Q: This site on an HD domain-containing protein is a largely helical patch of hydrophobic side chains, interspersed with glutamates. How does a binder cover the oily surface while accommodating those charges?

The target is: MKARFLDIYHTHITRPGADKLLQWLESTDFFTAPASTRFHLAREGGLLEHSLHVYDRLRKLYQSELAGGARLTPEQEETAAVCGLLHDINKANFYQVEMRNRKNEQGQWEQYPFYVIHDQLPYGHGEKSVYIISGFMRLSREEAMAIRWHMGFSDNDFLGGGYSVGGAFEKFPLAVLTHIADLEAAYLDECRE

The starting 63-residue minibinder is: GVSEERLEEFKRVIREGLKKGPERAFLAFYRFLQENPDLTKEDLEELFDVFEEIAFSRMRKNQ

Structure prediction before any mutation:
Amino acid sequence: MKARFLDIYHTHITRPGADKLLQWLESTDFFTAPASTRFHLAREGGLLEHSLHVYDRLRKLYQSELAGGARLTPEQEETAAVCGLLHDINKANFYQVEMRNRKNEQGQWEQYPFYVIHDQLPYGHGEKSVYIISGFMRLSREEAMAIRWHMGFSDNDFLGGGYSVGGAFEKFPLAVLTHIADLEAAYLDECRE
Amino acid sequence: GVSEERLEEFKRVIREGLKKGPERAFLAFYRFLQENPDLTKEDLEELFDVFEEIAFSRMRKNQ
Repeated sequence: MKARFLDIYHTHITRPGADKLLQWLESTDFFTAPASTRFHLAREGGLLEHSLHVYDRLRKLYQSELAGGARLTPEQEETAAVCGLLHDINKANFYQVEMRNRKNEQGQWEQYPFYVIHDQLPYGHGEKSVYIISGFMRLSREEAMAIRWHMGFSDNDFLGGGYSVGGAFEKFPLAVLTHIADLEAAYLDECRE
Repeated sequence: GVSEERLEEFKRVIREGLKKGPERAFLAFYRFLQENPDLTKEDLEELFDVFEEIAFSRMRKNQ
């Protein structure tokens, strides 16, 4: 999975700063971190796997809904890769592993990894992703909105409802696609894996 | 697959939500999923396809 991520990244993300962002990712736990603490892909490499699932879903949706089924241009390929691969970058260095004990099916004590949140930069999830990426490379307005609101109306870090999300979705189809891709990954690719 | 009756109900609630904006359409979608926990993966694939068609057909008209 990491080799596939790197291939997509190197092939499609060619804007200034992309190499330094990738070097930073390699210095974090991004490629080994879970996608969540208890649910979808709550295991080693889950974040990487989820990022690839969202990319695959987003690229397909982009082609069908915004490109009319046509082959994507290099700019469109780059946008799909940026939004799909990097939308959850906020989870880099976000978890810590605790070794805990439980009884296995044979009644013997075993240690297992348990992930806990250790947020070192408490932004909202989408907001943090935009902040991190923007420190390395430029995002278009459309890309920033897609990443900012990728959790849609289920954003746990957002208080007071979805008024801003609604406005973003009305103006930026890419934000809608990215959120749908995130939902499809969770419900179709990661459920009952 | 999703029954014809269930699918028509889904389309109705999504279209009614979309008249009020994307927020209401997605909230209707989330609610439908929550209220129908027995949906199979095939059912979900069909619902996502239908939702996408309704949502993006409307967006294209509004552009």

A: Its second and third helices lie against the patch. All structures and binding effects here come from computational prediction, not laboratory measurement. Each variant mutates the best binder so far, the incumbent, and is compared with it. Residues numbered above 63 always belong to the target.

Q: Would Phe26Trp/Glu45Asn/Phe48Leu hurt how this binder sticks?

A: Yes, it's predicted to hurt badly. Binder Phe26 lies against six target residues, Phe48 covers Leu183, Glu184, Tyr187 and Leu188, and Glu45 touches Leu188. Resizing both rings may spoil the fit, but the variant cannot be placed reliably.

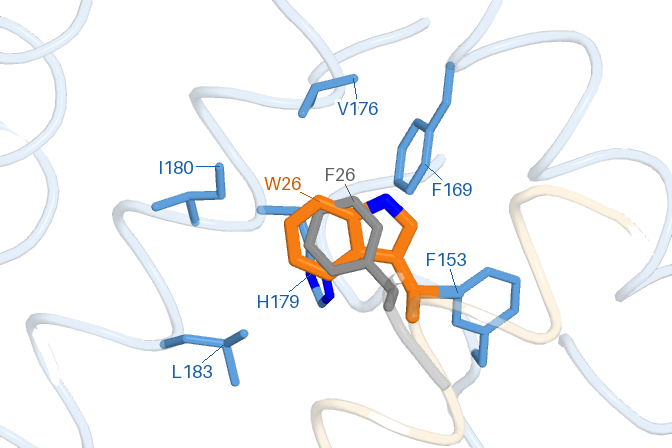
Phe26Trp near target Phe153, Phe169 and His179, with the old side chain gray, the new orange and target residues blue. Dashes in these pictures mark polar contacts in a single prediction; the description keeps to bonds found in a majority of the models.

Q: Is Phe26Leu/Tyr30Leu/Glu52Lys harmful or helpful?

A: Neither; it's predicted to be roughly neutral, so the start remains the incumbent. Leu26 keeps only Phe169 and His179, and Leu30 loses tyrosine's hydrogen bond to His179. However, Lys52 replaces repulsion from target Glu184 with a salt bridge, which may offset those losses.

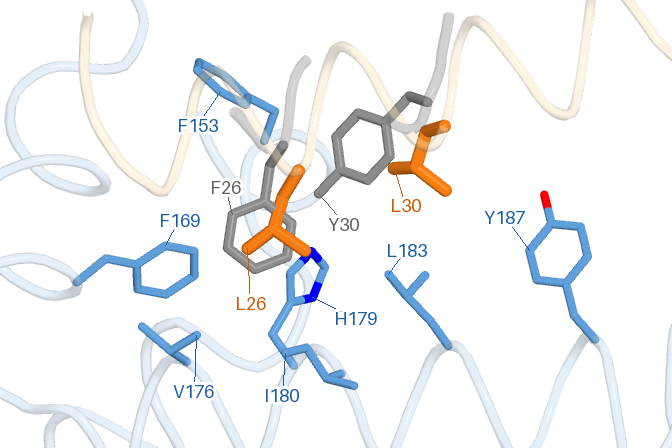
Phe26Leu/Tyr30Leu near target Phe169, His179, Leu183 and Tyr187.

Q: Would Glu45Arg be expected to raise or lower binding?

A: Raise it greatly, by the prediction, making this the new incumbent. Glutamate rests on target Leu188, whereas arginine forms a salt bridge with Glu184. That attraction apparently outweighs the nearby positive charge of target Arg57.

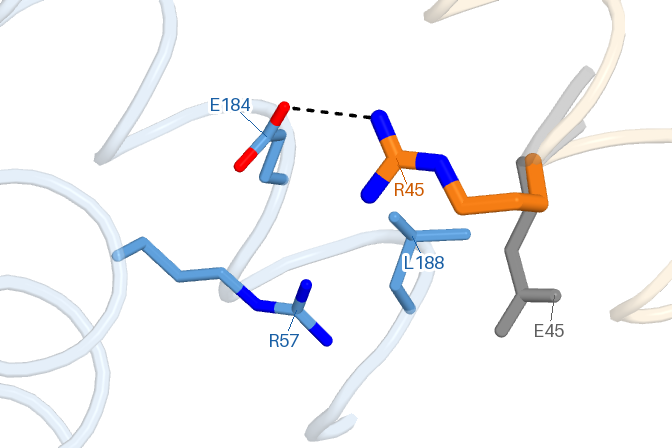
Glu45Arg with target Arg57, Glu184 and Leu188.

Q: Is Pro22Ile/Glu23Ala/Glu52Lys something I'd regret ordering?

A: No, predicted binding improves, and all three join Arg45 in the incumbent. Ile22 trades Phe153 and Gly166 for Val176, and its backbone hydrogen-bonds to Glu170. Ala23 still touches Phe153, while Lys52 again turns repulsion from Glu184 into a salt bridge. This variant alone cannot apportion the credit.

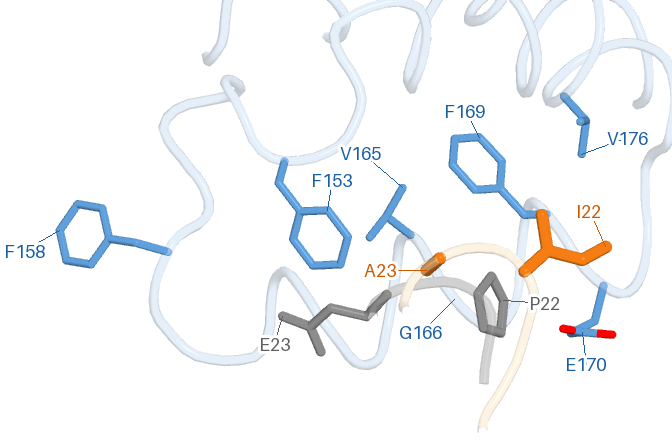
Pro22Ile/Glu23Ala near target Phe153, Phe169, Glu170 and Val176.

Q: Would Lys19Arg/Tyr30Thr/Phe51Leu hurt binding?

A: Yes, it's predicted to hurt. Position 19 has no stable target contact either way. The short Thr30 only grazes Phe153 and Ser154, losing Leu183 and the His179 hydrogen bond, and Leu51 lets go of Ile180. Lost reach is a plausible cause.

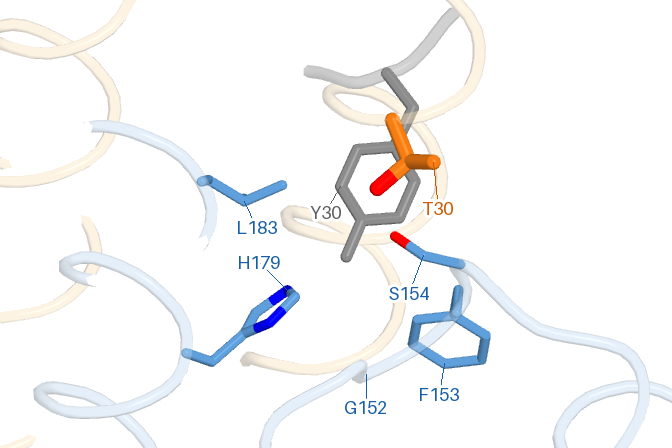
Tyr30Thr with target Phe153, Ser154, His179 and Leu183.

Q: Is Phe26Val/Phe56Lys/Arg58Asn harmful or helpful to the complex?

A: Very harmful, in the prediction, with no dependable binding geometry. The mutations remove the ring at 26, the ring covering target Leu61, Leu177 and Ile180, and the arginine paired with Glu170. Any of these losses could contribute.

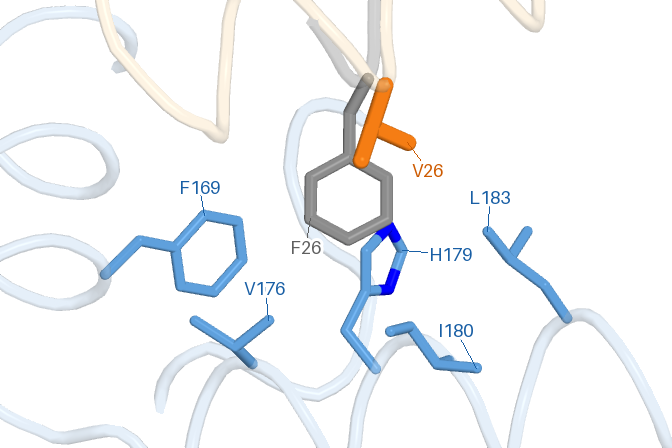
Phe26Val laid onto the earlier pose, near target Phe169, Val176 and Ile180.

Q: Relative to the incumbent, would Phe26Leu/Leu27Glu/Leu44Lys raise or lower binding?

A: It's expected to lower it. Leu26 gives up Val176, Ile180 and Leu183, and binder Tyr30 loses its hydrogen bond. Glu27 still meets Phe153, though a carboxylate probably suits that ring less than leucine does. Position 44 only skims the target, before and after.

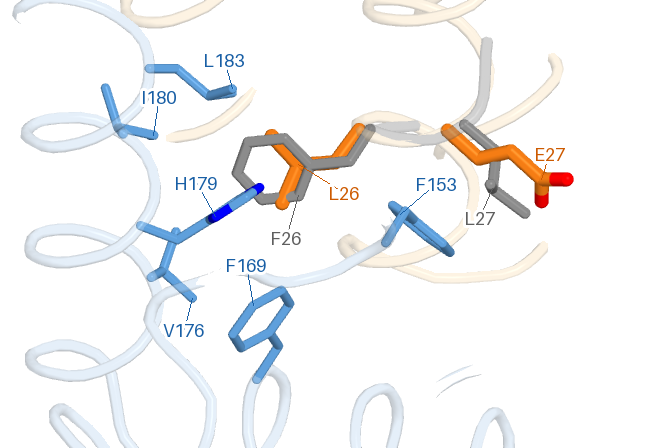
Phe26Leu/Leu27Glu near target Phe153, Phe169 and His179.

Q: Would I regret ordering Lys52Ala?

A: Probably; predicted binding gets much worse. Lysine lies along Ile180 and pairs with Glu184, whereas alanine scarcely reaches the surface. Binder Asp49 also ends up near Glu184, like charge against like. This single mutation suggests that lysine's length and charge are valuable here.

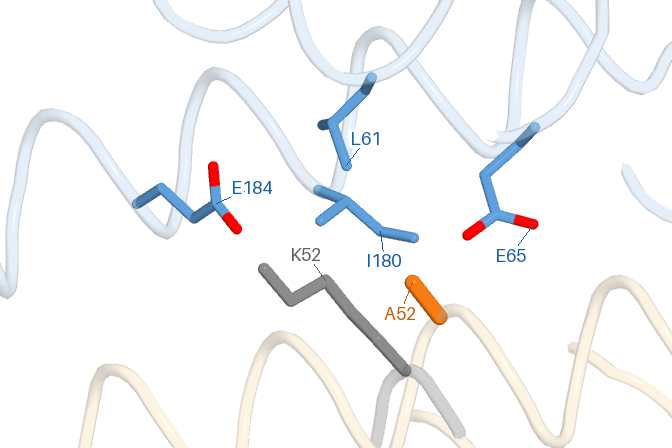
Lys52Ala with target Leu61, Glu65, Ile180 and Glu184.

Q: Would Phe48Tyr hurt how the binder sticks?

A: Yes, it's predicted to hurt severely. The pose shifts, and the ring leaves Leu183, Glu184, Tyr187 and Leu188 to touch Phe153 and hydrogen-bond to His179. Its original niche seems to accommodate a hydroxyl poorly.

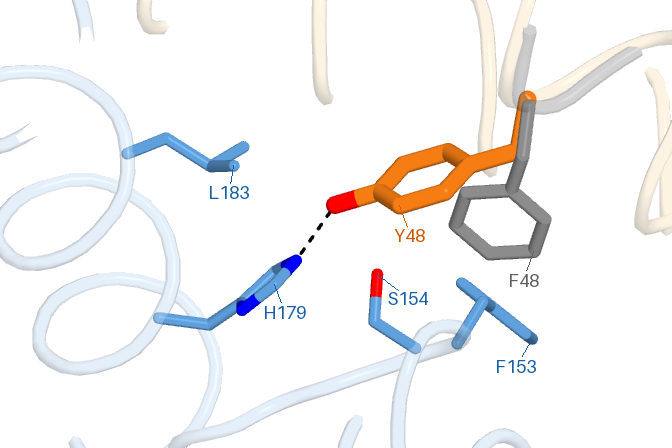
Phe48Tyr near target Phe153 and His179, with the old binder laid onto the new pose.

Q: Is Glu9Arg/Ala23Tyr/Phe26Leu harmful or helpful?

A: Harmful, as modelled. Position 9 makes no lasting target contact. Tyr23 extends beyond Phe153 to Phe158, Val165, Gly166 and Phe169, but Leu26 again loses Val176, Ile180 and Leu183. The extra contacts apparently fail to compensate.

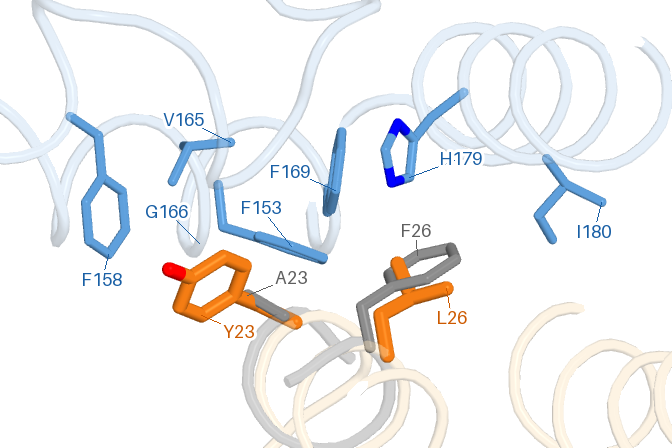
Ala23Tyr/Phe26Leu near target Phe153, Phe158, Phe169 and His179.

Q: Should Ala23Met/Lys52Glu/Met59Leu raise or lower binding?

A: Lower it sharply, the prediction says. Met23 spreads over more target surface than alanine, and Leu59 retains Pro173 and Val176. Glu52, however, exchanges the salt bridge for repulsion from target Glu65 and Glu184, making it the likeliest cause.

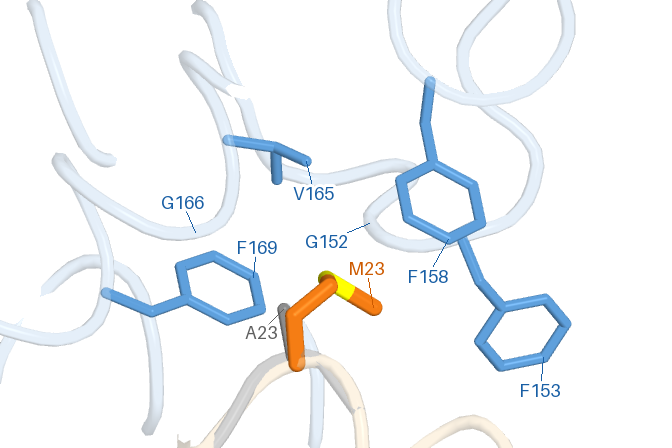
Ala23Met with target Phe153, Phe158, Val165 and Phe169.

Q: Is Ile22Phe/Lys41Glu/Phe48Met an order I'd regret?

A: Probably; computed binding is far worse. Phe22 preserves isoleucine's contacts. Glu41 loses lysine's hydrogen bonds with Leu188, Cys191 and Glu193, while Met48 lacks the ring's contact with Tyr187. Together these may loosen that end of the interface.

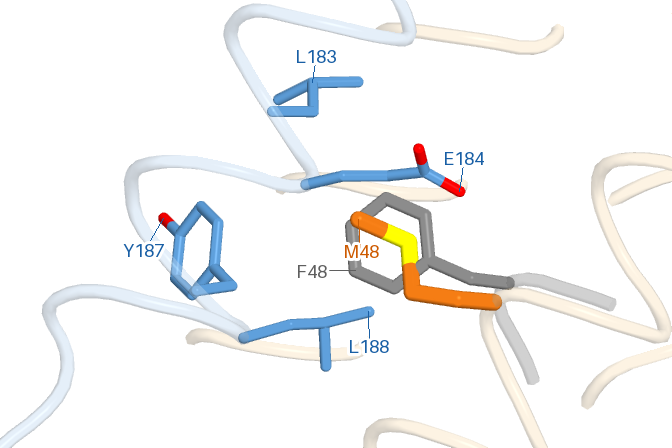
Phe48Met with target Leu183, Glu184, Tyr187 and Leu188.

Q: Would Tyr30Leu alone hurt?

A: Yes, it's predicted to hurt greatly. The binder adopts another pose, with Leu30 against Phe153, Phe169 and Val176 and no bond to His179. Tyrosine may help fix the orientation. The earlier neutral variant containing Leu30 also gains Lys52, which perhaps masks the cost.

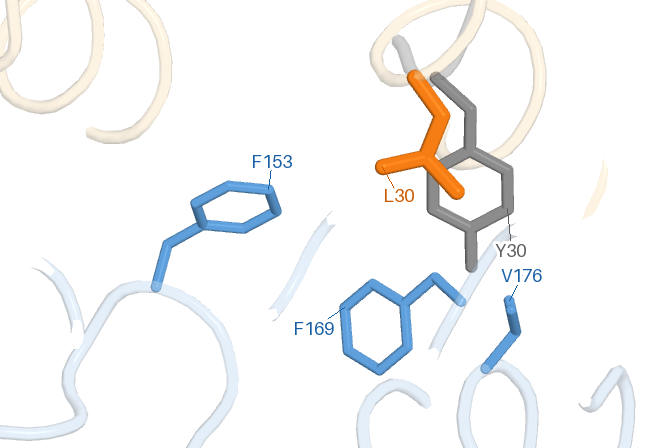
Tyr30Leu near target Phe153, Phe169 and Val176, with the old binder laid onto the new pose.

Q: Is Leu27Met harmful or helpful?

A: Neither; it's modelled as roughly neutral, and the incumbent keeps leucine. Both side chains rest against Phe153, which seems to accept either hydrophobic partner.

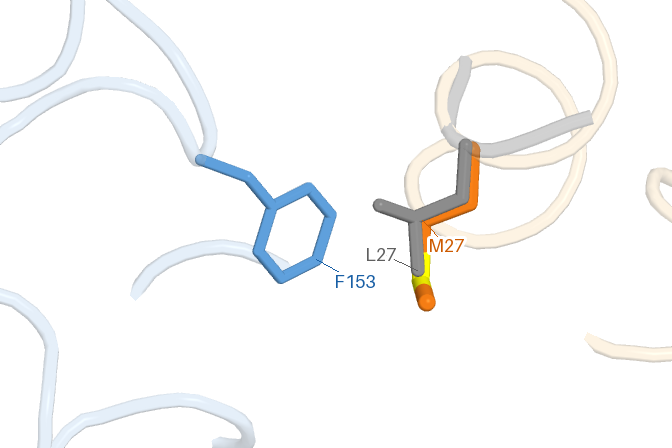
Leu27Met beside target Phe153.

Q: Would Phe26Val/Lys41Tyr/Phe48Trp raise or lower binding?

A: A steep drop is predicted, and the new contacts are too uncertain to describe. Shrinking Phe26, enlarging Phe48 and replacing the hydrogen-bonding Lys41 may disturb several anchors at once.

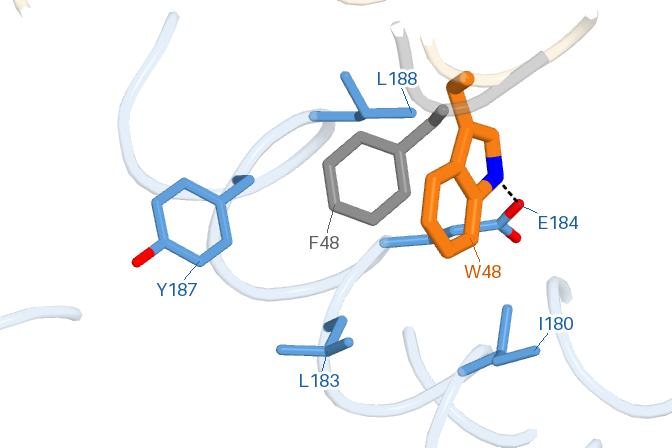
Phe48Trp near target Leu183, Glu184, Tyr187 and Leu188.

Q: Would I regret Phe26Leu/Leu27Ser/Phe56Tyr, binding-wise?

A: Probably; expected binding is much weaker. Leu26 again holds only Phe169 and His179, though Ser27 still touches Phe153. Tyr56 keeps Glu65 but loses target Leu61, Leu177 and Ile180. Thinner hydrophobic coverage from both helices could explain the drop.

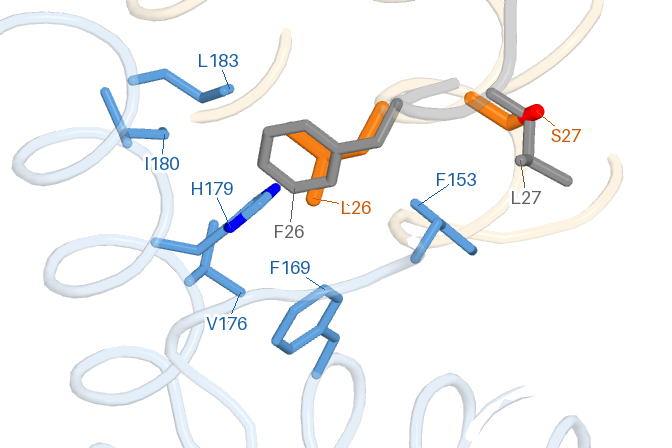
Phe26Leu/Leu27Ser near target Phe153, Phe169 and His179.

Q: Would Tyr30Trp/Leu33Ile/Arg60Ala hurt the complex?

A: Yes, it's predicted to hurt a lot. In the incumbent, Tyr30 hydrogen-bonds to His179, Leu33 touches Tyr187, and Arg60 pairs with target Glu65. Alanine cannot keep that salt bridge, but without a trustworthy pose the cause stays unresolved.

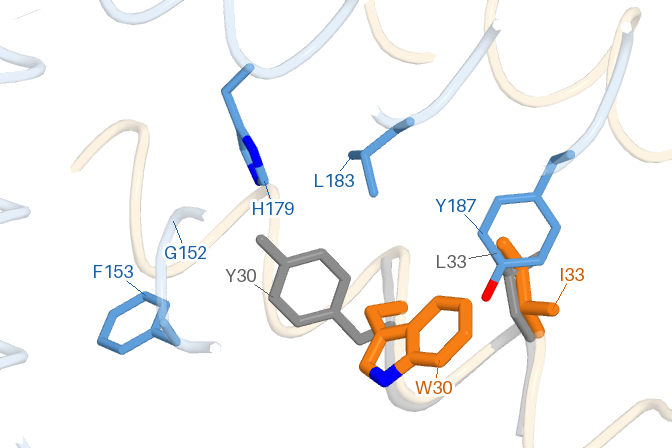
Tyr30Trp/Leu33Ile laid onto the earlier pose, near target Phe153, His179 and Tyr187.

Q: Which design comes out best overall?

A: The one carrying Pro22Ile/Glu23Ala/Glu45Arg/Glu52Lys, predicted to bind far better than the start, with a confidently modelled interface.

Its sequence is: GVSEERLEEFKRVIREGLKKGIARAFLAFYRFLQENPDLTKEDLRELFDVFKEIAFSRMRKNQ

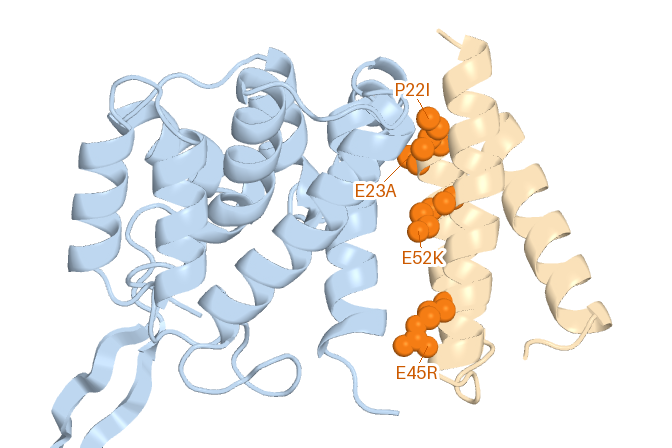
The final complex, with the target pale blue, the binder pale orange and side chains differing from the start as orange spheres.

Q: So what does this target want from a binder?

A: The predictions favor an aromatic core with positive charges around it. On the binder, Phe26 covers the patch around Phe169 and Ile180, Phe48 sits against Leu183 and Tyr187, and Tyr30 hydrogen-bonds to His179. Single mutations support positions 30 and 48, while the case for Phe26 and Phe56 rests on combined ones.

Near target Glu184, they favor arginine at 45 and lysine at 52, although in the final design Lys52 holds the salt bridge and Arg45 rests on Leu188. Binder Lys41, Arg58 and Arg60 add polar contacts whose individual worth is untested. Ile22 and Ala23 appear to suit the edge, and position 27 accepts leucine or methionine.

The predictions argue against acids at 45 or 52, alanine at 52, smaller replacements for the core rings, and a hydroxyl on Phe48. Extra bulk at position 23 does not appear to rescue losses at these anchors.